# A minibinder at the strand edge of a UPF0102 protein

The target was the UPF0102 protein NSCAC_1430 from Candidatus Nitrosacidococcus tergens: MNKNMNKGIQAEQLACDYLLAYGLSLIQRNYRCPYGEIDLIMEDRDSLIFIEVRYRTHNSFGSALESITTIKQHKIITTAQHYLHKMERIDKPCRFDAIGITPKQGGNSRIIWLVNAFQLN

The starting design was an 88-residue minibinder: MFEIYVRLGDDGEGIRVTVDNSGEDEIVEAIRDLVSLLLAYAKKYPELKSTILKILEELKEFAIENLSGSSKKLIEFIEEVKEEVESM

The predicted pose of the binder on its target:
């Protein structure tokens, strides 16, 4: 249990550092409300980006997209709406991204970044 | 560093795969992961079928031109996924 929590914290930090290197700015981590939680809230120019971080022990991400349920997506969207209302940013452009991290030997990881993952169409 | 970005839609939808300190085996694994994700996208978003088939062909061409004999299984996998997407 503690090892899995430590890997989740390490994965979240690695995702944050990776996205900072691509020029995003961190606004907040682990935003929570009664409806759910968002791992990272970041900004790219004028857009807010709500980010889910997943740590994987397997090398395949094909099942990662299949493992996201409609209920989980609804919770993430509802939590983002709560954030937008609370911070009075309802008209600000936003999107939802996902980061998958697969550990590699030597301290490096394979990072898969699903840009705009919830709203294809 | 090895990095691939594929664009899936007009609203910036895409997949970026990054591997640091990559050898050929790690590139093969990264492309296998990307191909698996593209299959999952095709199953969920049928409107992306033609875009995904184009990307899969480009990944196959990259592997043929740039990877050694260890890429034979990767090329076979890409072709199997192409056939599955075509049959959707």
């Amino acid at each position: 249990m503690n090892k899995n929590m430590n890997k989740g914290i390490q994965a979240e930090q690695l995702a944050c550092d990776y996205l900072l290197a691509y020029g995003l700015s961190l606004i907040q981590r682990n935003y929570r409300c009664p409806y759910g939680e968002i791992d990272l809230i970041m900004e790219d120019r004028d857009s807010l980006i709500f980010i889910e971080v997943r740590y994987r022990t397997h090398n395949s991400f094909g099942s990662a997209l299949e493992s996201i349920t409609t209920i989980k997506q609804h919770k993430i969207i509802t939590t983002a709406q709560h954030y937008l209302h609370k911070m009075e940013r309802i008209d600000k452009p936003c999107r939802f991204d996902a980061i998958g991290i697969t550990p590699k030997q030597g301290g490096n990881s394979r990072i898969i970044w699903l840009v705009n993952a919830f709203q294809l169409n | 560093m090895f990095e691939i970005y594929v664009r899936l839609g007009d609203d910036g939808e895409g997949i970026r795969v990054t591997v640091d300190n990559s050898g050929e085996d790690e590139i093969v694994e990264a492309i296998r992961d990307l191909v698996s994700l593209l299959l999952a996208y095709a199953k969920k978003y049928p409107e992306l079928k033609s875009t995904i088939l184009k990307i899969l062909e480009e990944l196959k061409e990259f592997a043929i031109e740039n990877l050694s004999g260890s890429s034979k299984k990767l090329i076979e996998f890409i072709e199997e996924v192409k056939e599955e997407v075509e049959s959707m």

The site centred on an exposed strand of the target. The binder's second strand paired with it, making backbone hydrogen bonds to the target's Ile111, Trp113 and Val115. Alongside, the binder's first helix lay over the target's hydrophobic Phe61, Leu65, Ile112 and Leu114 and presented acidic side chains to its Lys104 and Arg110.

All structures and outcomes described here came from prediction rather than experiment. Each mutant carried one swap in the binder and was compared with the current lead, initially the starting design.

## The acidic side of the helix

The first mutant changed Glu29 to Asn, and modelled binding held about steady. The glutamate had formed salt bridges with the target's Lys104 and Arg110, which the shorter, neutral asparagine only grazed. The binder's Ala40 also lost contact with the target's Leu65. These bridges apparently contributed little, as is common where water competes for the charges. The swap was not kept.

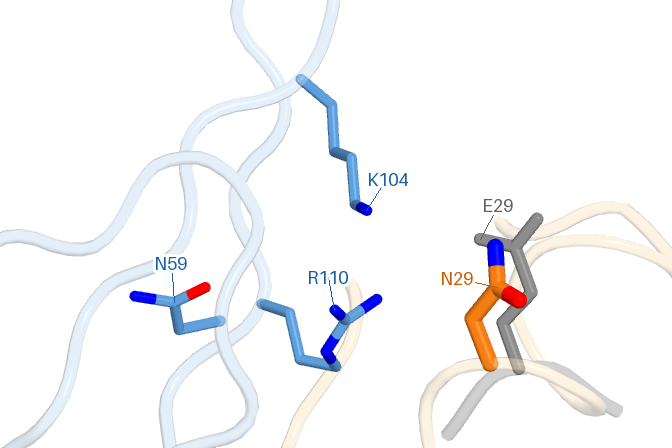
Glu29 to Asn near the target's Lys104 and Arg110, with the old side chain in gray, the new one in orange and target residues in blue. Dashes in these pictures mark polar contacts in a single prediction; the description keeps to bonds found in a majority of the models.

According to the prediction, Asp33 to Phe made the binder far worse at holding the target. One helical turn beyond Glu29, the aspartate had also bridged to the target's Arg110. The aromatic ring rested against that arginine and the target's Phe61, while the binder's Ala40 again parted from the target's Leu65. The ring's contacts seemed a poor substitute for a complementary charge.

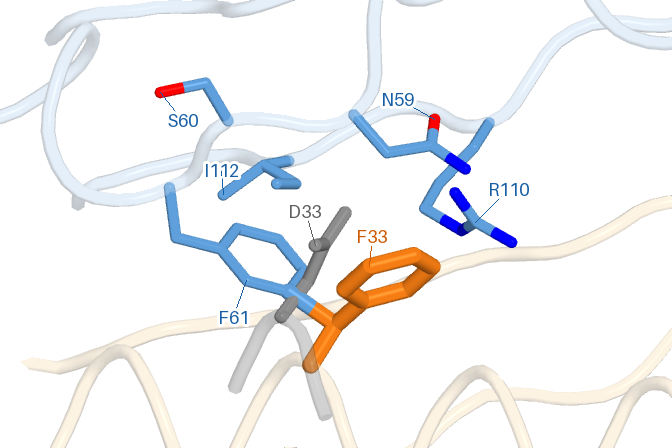
Asp33 to Phe, with the target's Phe61, Arg110 and Ile112.

## The paired strand

For Thr18 to Asp, in the binder's second strand, the computed verdict was greatly reduced binding. Threonine had lain against the target's Tyr18 and hydrogen-bonded to it, while its backbone paired with the target's Ile111. Aspartate kept all of this and added a hydrogen bond to the target's Tyr22, so the contacts did not explain the loss. Possibly the cost lay in partly burying a charge, or in giving up a beta-branched residue well suited to a strand.

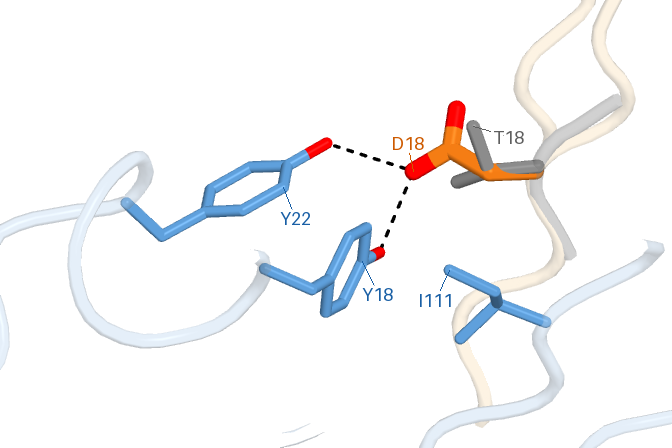
Thr18 to Asp, with the target's Tyr18, Tyr22 and Ile111.

When Gly12, at the start of the same strand, was changed to Phe, modelled binding dropped. Glycine had only skimmed the target's Val115, and the ring gained no more than a glancing approach to Val115 and Asn116. The contact between the binder's Ala40 and the target's Leu65 disappeared. One plausible reading was that the backbone needed glycine's flexibility where it emerged from a loop.

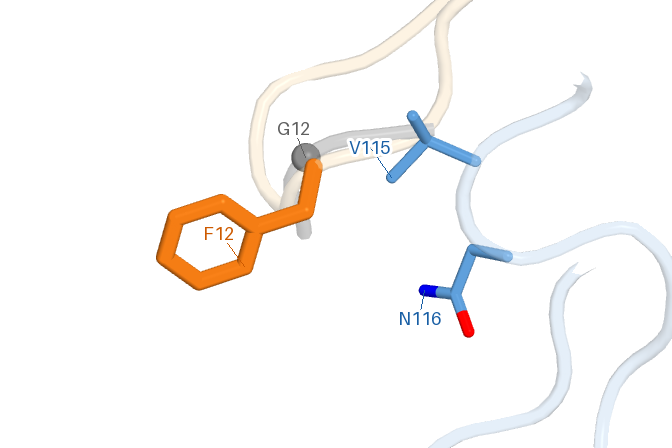
Gly12 to Phe, beside the target's Val115 and Asn116.

## The helix face and the hydrophobic patch

Asp33 to Ala was predicted to leave the binder much less able to hold the target. The swap removed the carboxylate that had paired with the target's Arg110, and the mutant could not be placed on the target with confidence. Since a small neutral residue and a large one had both fared badly here, the likeliest common cause was the missing negative charge.

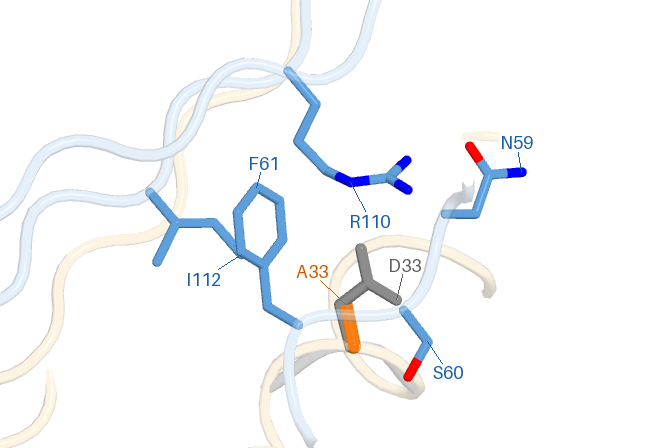
Asp33 to Ala, laid onto the earlier design's pose, with the target's Phe61, Arg110 and Ile112.

The predicted verdict on Leu37 to Arg was sharply reduced binding. Leucine had extended from the helix to the target's Phe61, Ile112 and Leu114, whereas the arginine mutant yielded no reliable bound arrangement. A long, charged side chain was probably hard to accommodate among these nonpolar groups.

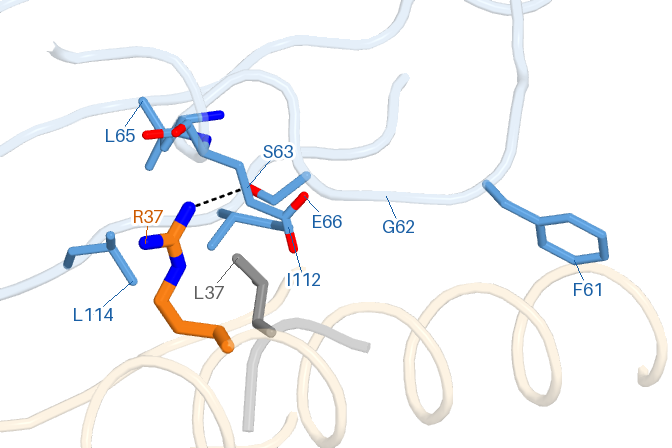
Leu37 to Arg, with the target's Phe61, Leu65, Ile112 and Leu114.

With Tyr41 changed to His, a turn further along the helix, binding fell in the model. Tyrosine had leaned on the target's Leu65. Histidine met the target's Leu114 instead, and the binder's Ala40 lost Leu65 as well. The smaller, more polar ring presumably covered this end of the patch less effectively.

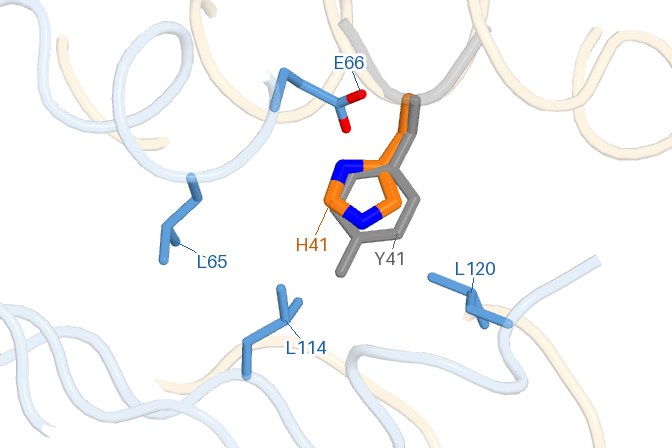
Tyr41 to His, with the target's Leu65, Glu66 and Leu114.

## The loop beside the target's Asn108

According to the prediction, Asp20 to Gln made the binder no better or worse at holding the target. In the loop after the paired strand, aspartate had only brushed the target's Asn108, and glutamine brushed both Asn108 and Ser109. Neither made a substantial contact, which suggested that the charge mattered little. The starting design remained the current lead.

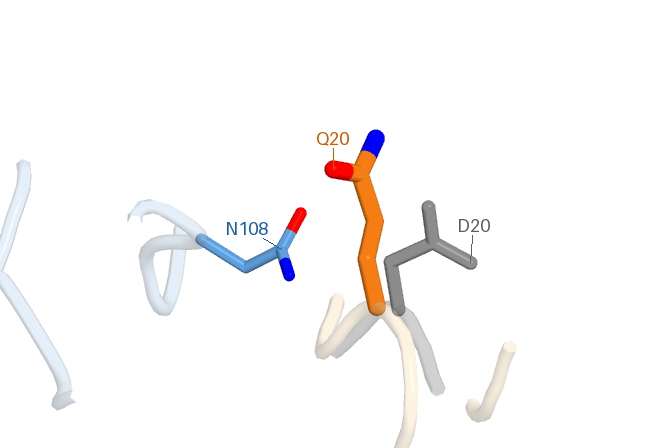
Asp20 to Gln, near the target's Asn108.

## The middle of the helix face

For Leu37 to Phe, the computed verdict was much weaker binding. The ring gave up leucine's contacts with the target's Phe61, Ile112 and Leu114 and lay against Gly62 and Leu65 instead. The binder's Glu29 also lost its bridge to the target's Arg110. Hydrophobicity alone was evidently insufficient: like arginine, phenylalanine may have been too large for the space.

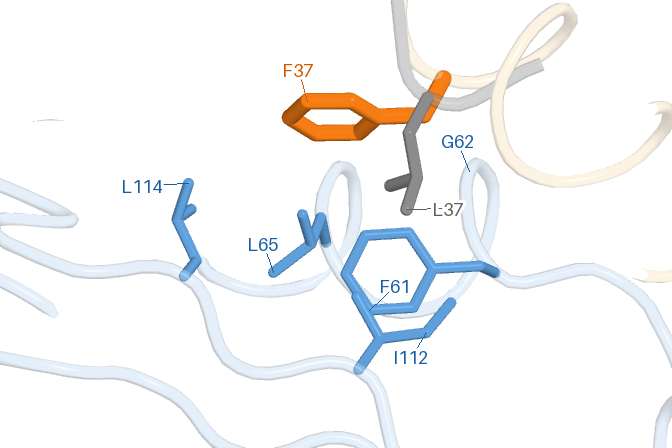
Leu37 to Phe, with the target's Phe61, Gly62, Leu65, Ile112 and Leu114.

Leu37 to Thr was tried next, and modelled binding rose. Of leucine's partners, threonine retained only the target's Ile112, but the surrounding interface rearranged. The binder's Ile15 reached Ile112 too, its Asp33 gained a salt bridge to the target's Arg56, and its Ala40 moved from the target's Leu65 to Glu66. The binder's Glu13 lost contact with the target's Asn116.

A compact side chain may have let the helix settle into a better fit, a reading consistent with both larger replacements. The Thr37 mutant became the current lead.

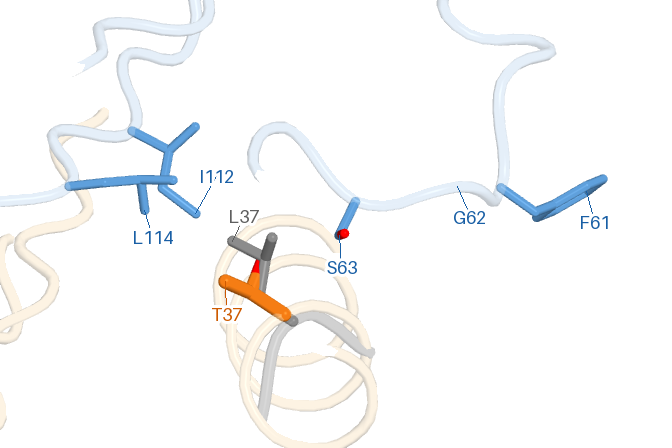
Leu37 to Thr, with the target's Phe61, Ile112 and Leu114.

## Around the target's Arg110 and along the strand

Glu29 to Tyr left the binder's predicted hold on the target about the same. In the current lead, the glutamate had bridged to the target's Arg110, which tyrosine scarcely reached. As with asparagine, the bridge proved dispensable in the model, and the swap was not adopted. Two acids facing the same arginine, Glu29 and Asp33, thus appeared to differ greatly in value.

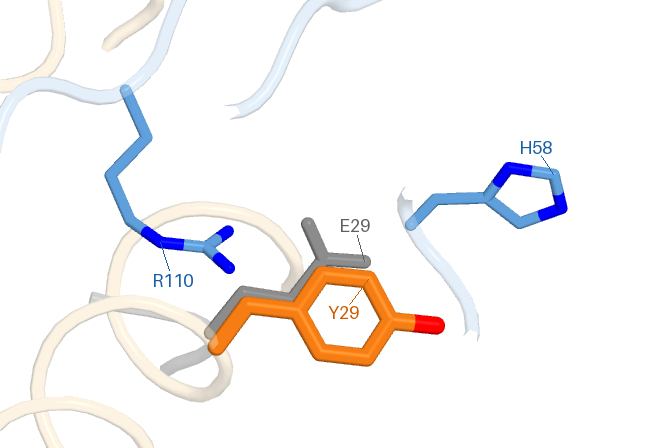
Glu29 to Tyr, with the target's His58 and Arg110.

The computed verdict on Val17 to Ile was essentially unchanged binding. Both residues projected from the paired strand onto the target's Arg110 and Ile112. Isoleucine preserved valine's branched, nonpolar character, and its extra carbon found no new partner. Valine stayed in the current lead.

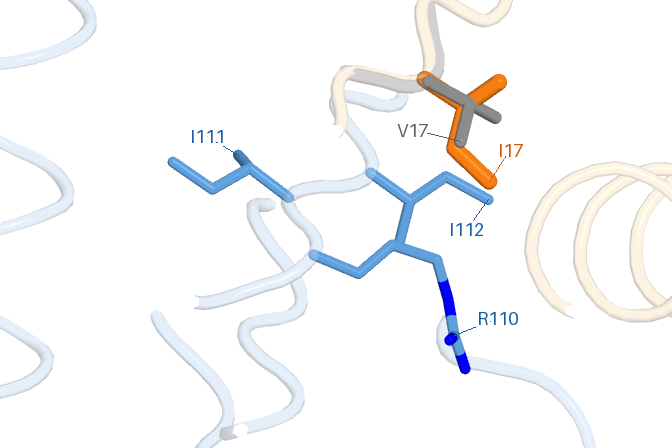
Val17 to Ile, against the target's Arg110 and Ile112.

With Gly14 changed to Ala, binding rose in the model. Glycine had met the target's Val115 through a backbone hydrogen bond. Alanine kept that bond and set its methyl group against the valine. The gain probably came from this small nonpolar contact, perhaps helped by a less flexible strand. The mutant, carrying both Ala14 and Thr37, became the current lead.

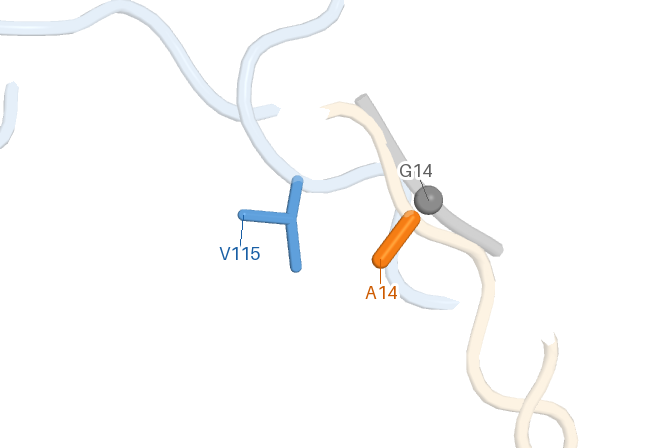
Gly14 to Ala, beside the target's Val115.

## The rim near the target's Lys104, Asn108 and Arg110

According to the prediction, Asn21 to Asp neither helped nor hindered the binder's hold. Both versions of this loop residue made only faint contact with the target's Asn108, although the binder's neighbouring Asp20 now rested against it. The added charge had no evident partner, and the swap was not carried forward.

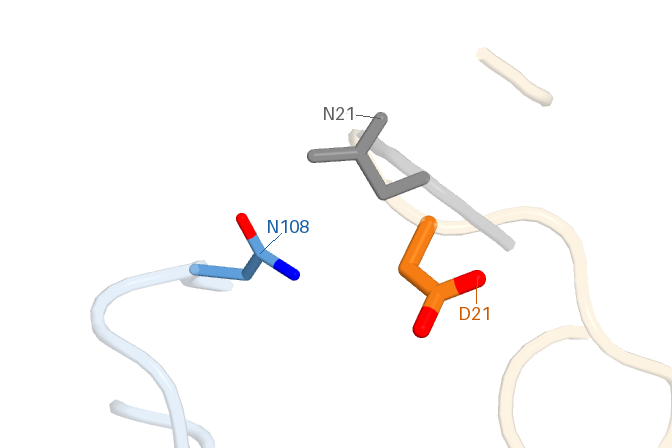
Asn21 to Asp, near the target's Asn108.

For Ala30 to Met, in the first helix, the predicted verdict was reduced binding. Methionine, like alanine, only grazed the target's Arg110. Elsewhere, the binder's Glu26 gained a salt bridge to the target's Lys104, and its Ala40 regained the target's Leu65. These additions did not account for the decline; the longer side chain may have disturbed how the helix sat within the binder.

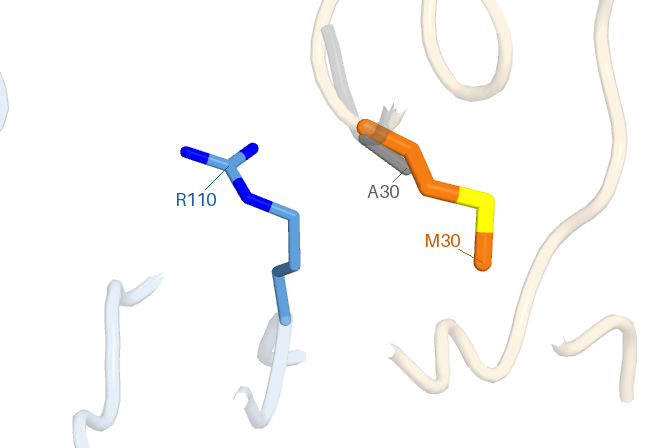
Ala30 to Met, near the target's Arg110.

When Glu26 was shortened to Asp, modelled binding held about steady. Glutamate had hardly reached the target's Lys104, whereas aspartate lay against it and formed a salt bridge. As at position 29, pairing with this lysine appeared to be worth little, and the current lead was retained.

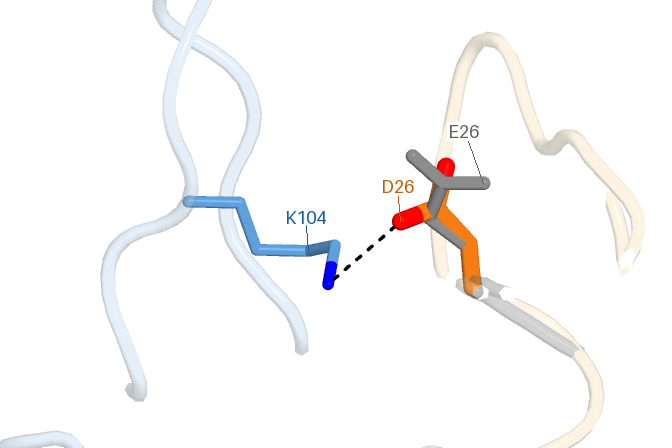
Glu26 to Asp, beside the target's Lys104.

## The assembled interface

The best design combined Leu37 to Thr with Gly14 to Ala: MFEIYVRLGDDGEAIRVTVDNSGEDEIVEAIRDLVSTLLAYAKKYPELKSTILKILEELKEFAIENLSGSSKKLIEFIEEVKEEVESM

It was predicted to bind far better than the starting design, with a confidently modelled interface. Toward the edges, the binder's Glu3 hydrogen-bonded to the target's Tyr22, its Lys44 to the target's Gln73, and its Asp11 and Tyr45 to the target's Asn116 and Ala117 respectively. None of these binder positions was varied.

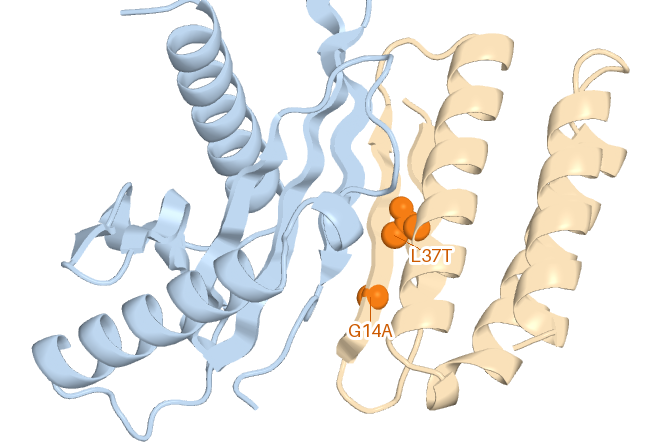
The final complex, with the target in pale blue, the binder in pale orange and the side chains that differ from the start as orange spheres.

## What the target asked of a binder

The predictions favoured a binder strand paired with the target's Ile111, Trp113 and Val115. Along it, they preferred glycine to phenylalanine at binder position 12, alanine against the target's Val115 at 14, and threonine to aspartate against the target's Tyr18 at 18. Position 17 accepted either valine or isoleucine over the target's Ile112.

On the binder's helix, they favoured aspartate at 33 to meet the target's Arg56 and Arg110, a compact threonine at 37 against its Ile112, and tyrosine at 41 over its Leu65. Binder positions 20, 21, 26 and 29 tolerated the swaps tried, and salt bridges from 26 and 29 made little predicted difference. The changes to avoid, by these predictions, were removing the charge at 33, enlarging 12, 30 or 37 with a bulky side chain, placing an acid at 18, and trading the tyrosine at 41 for histidine.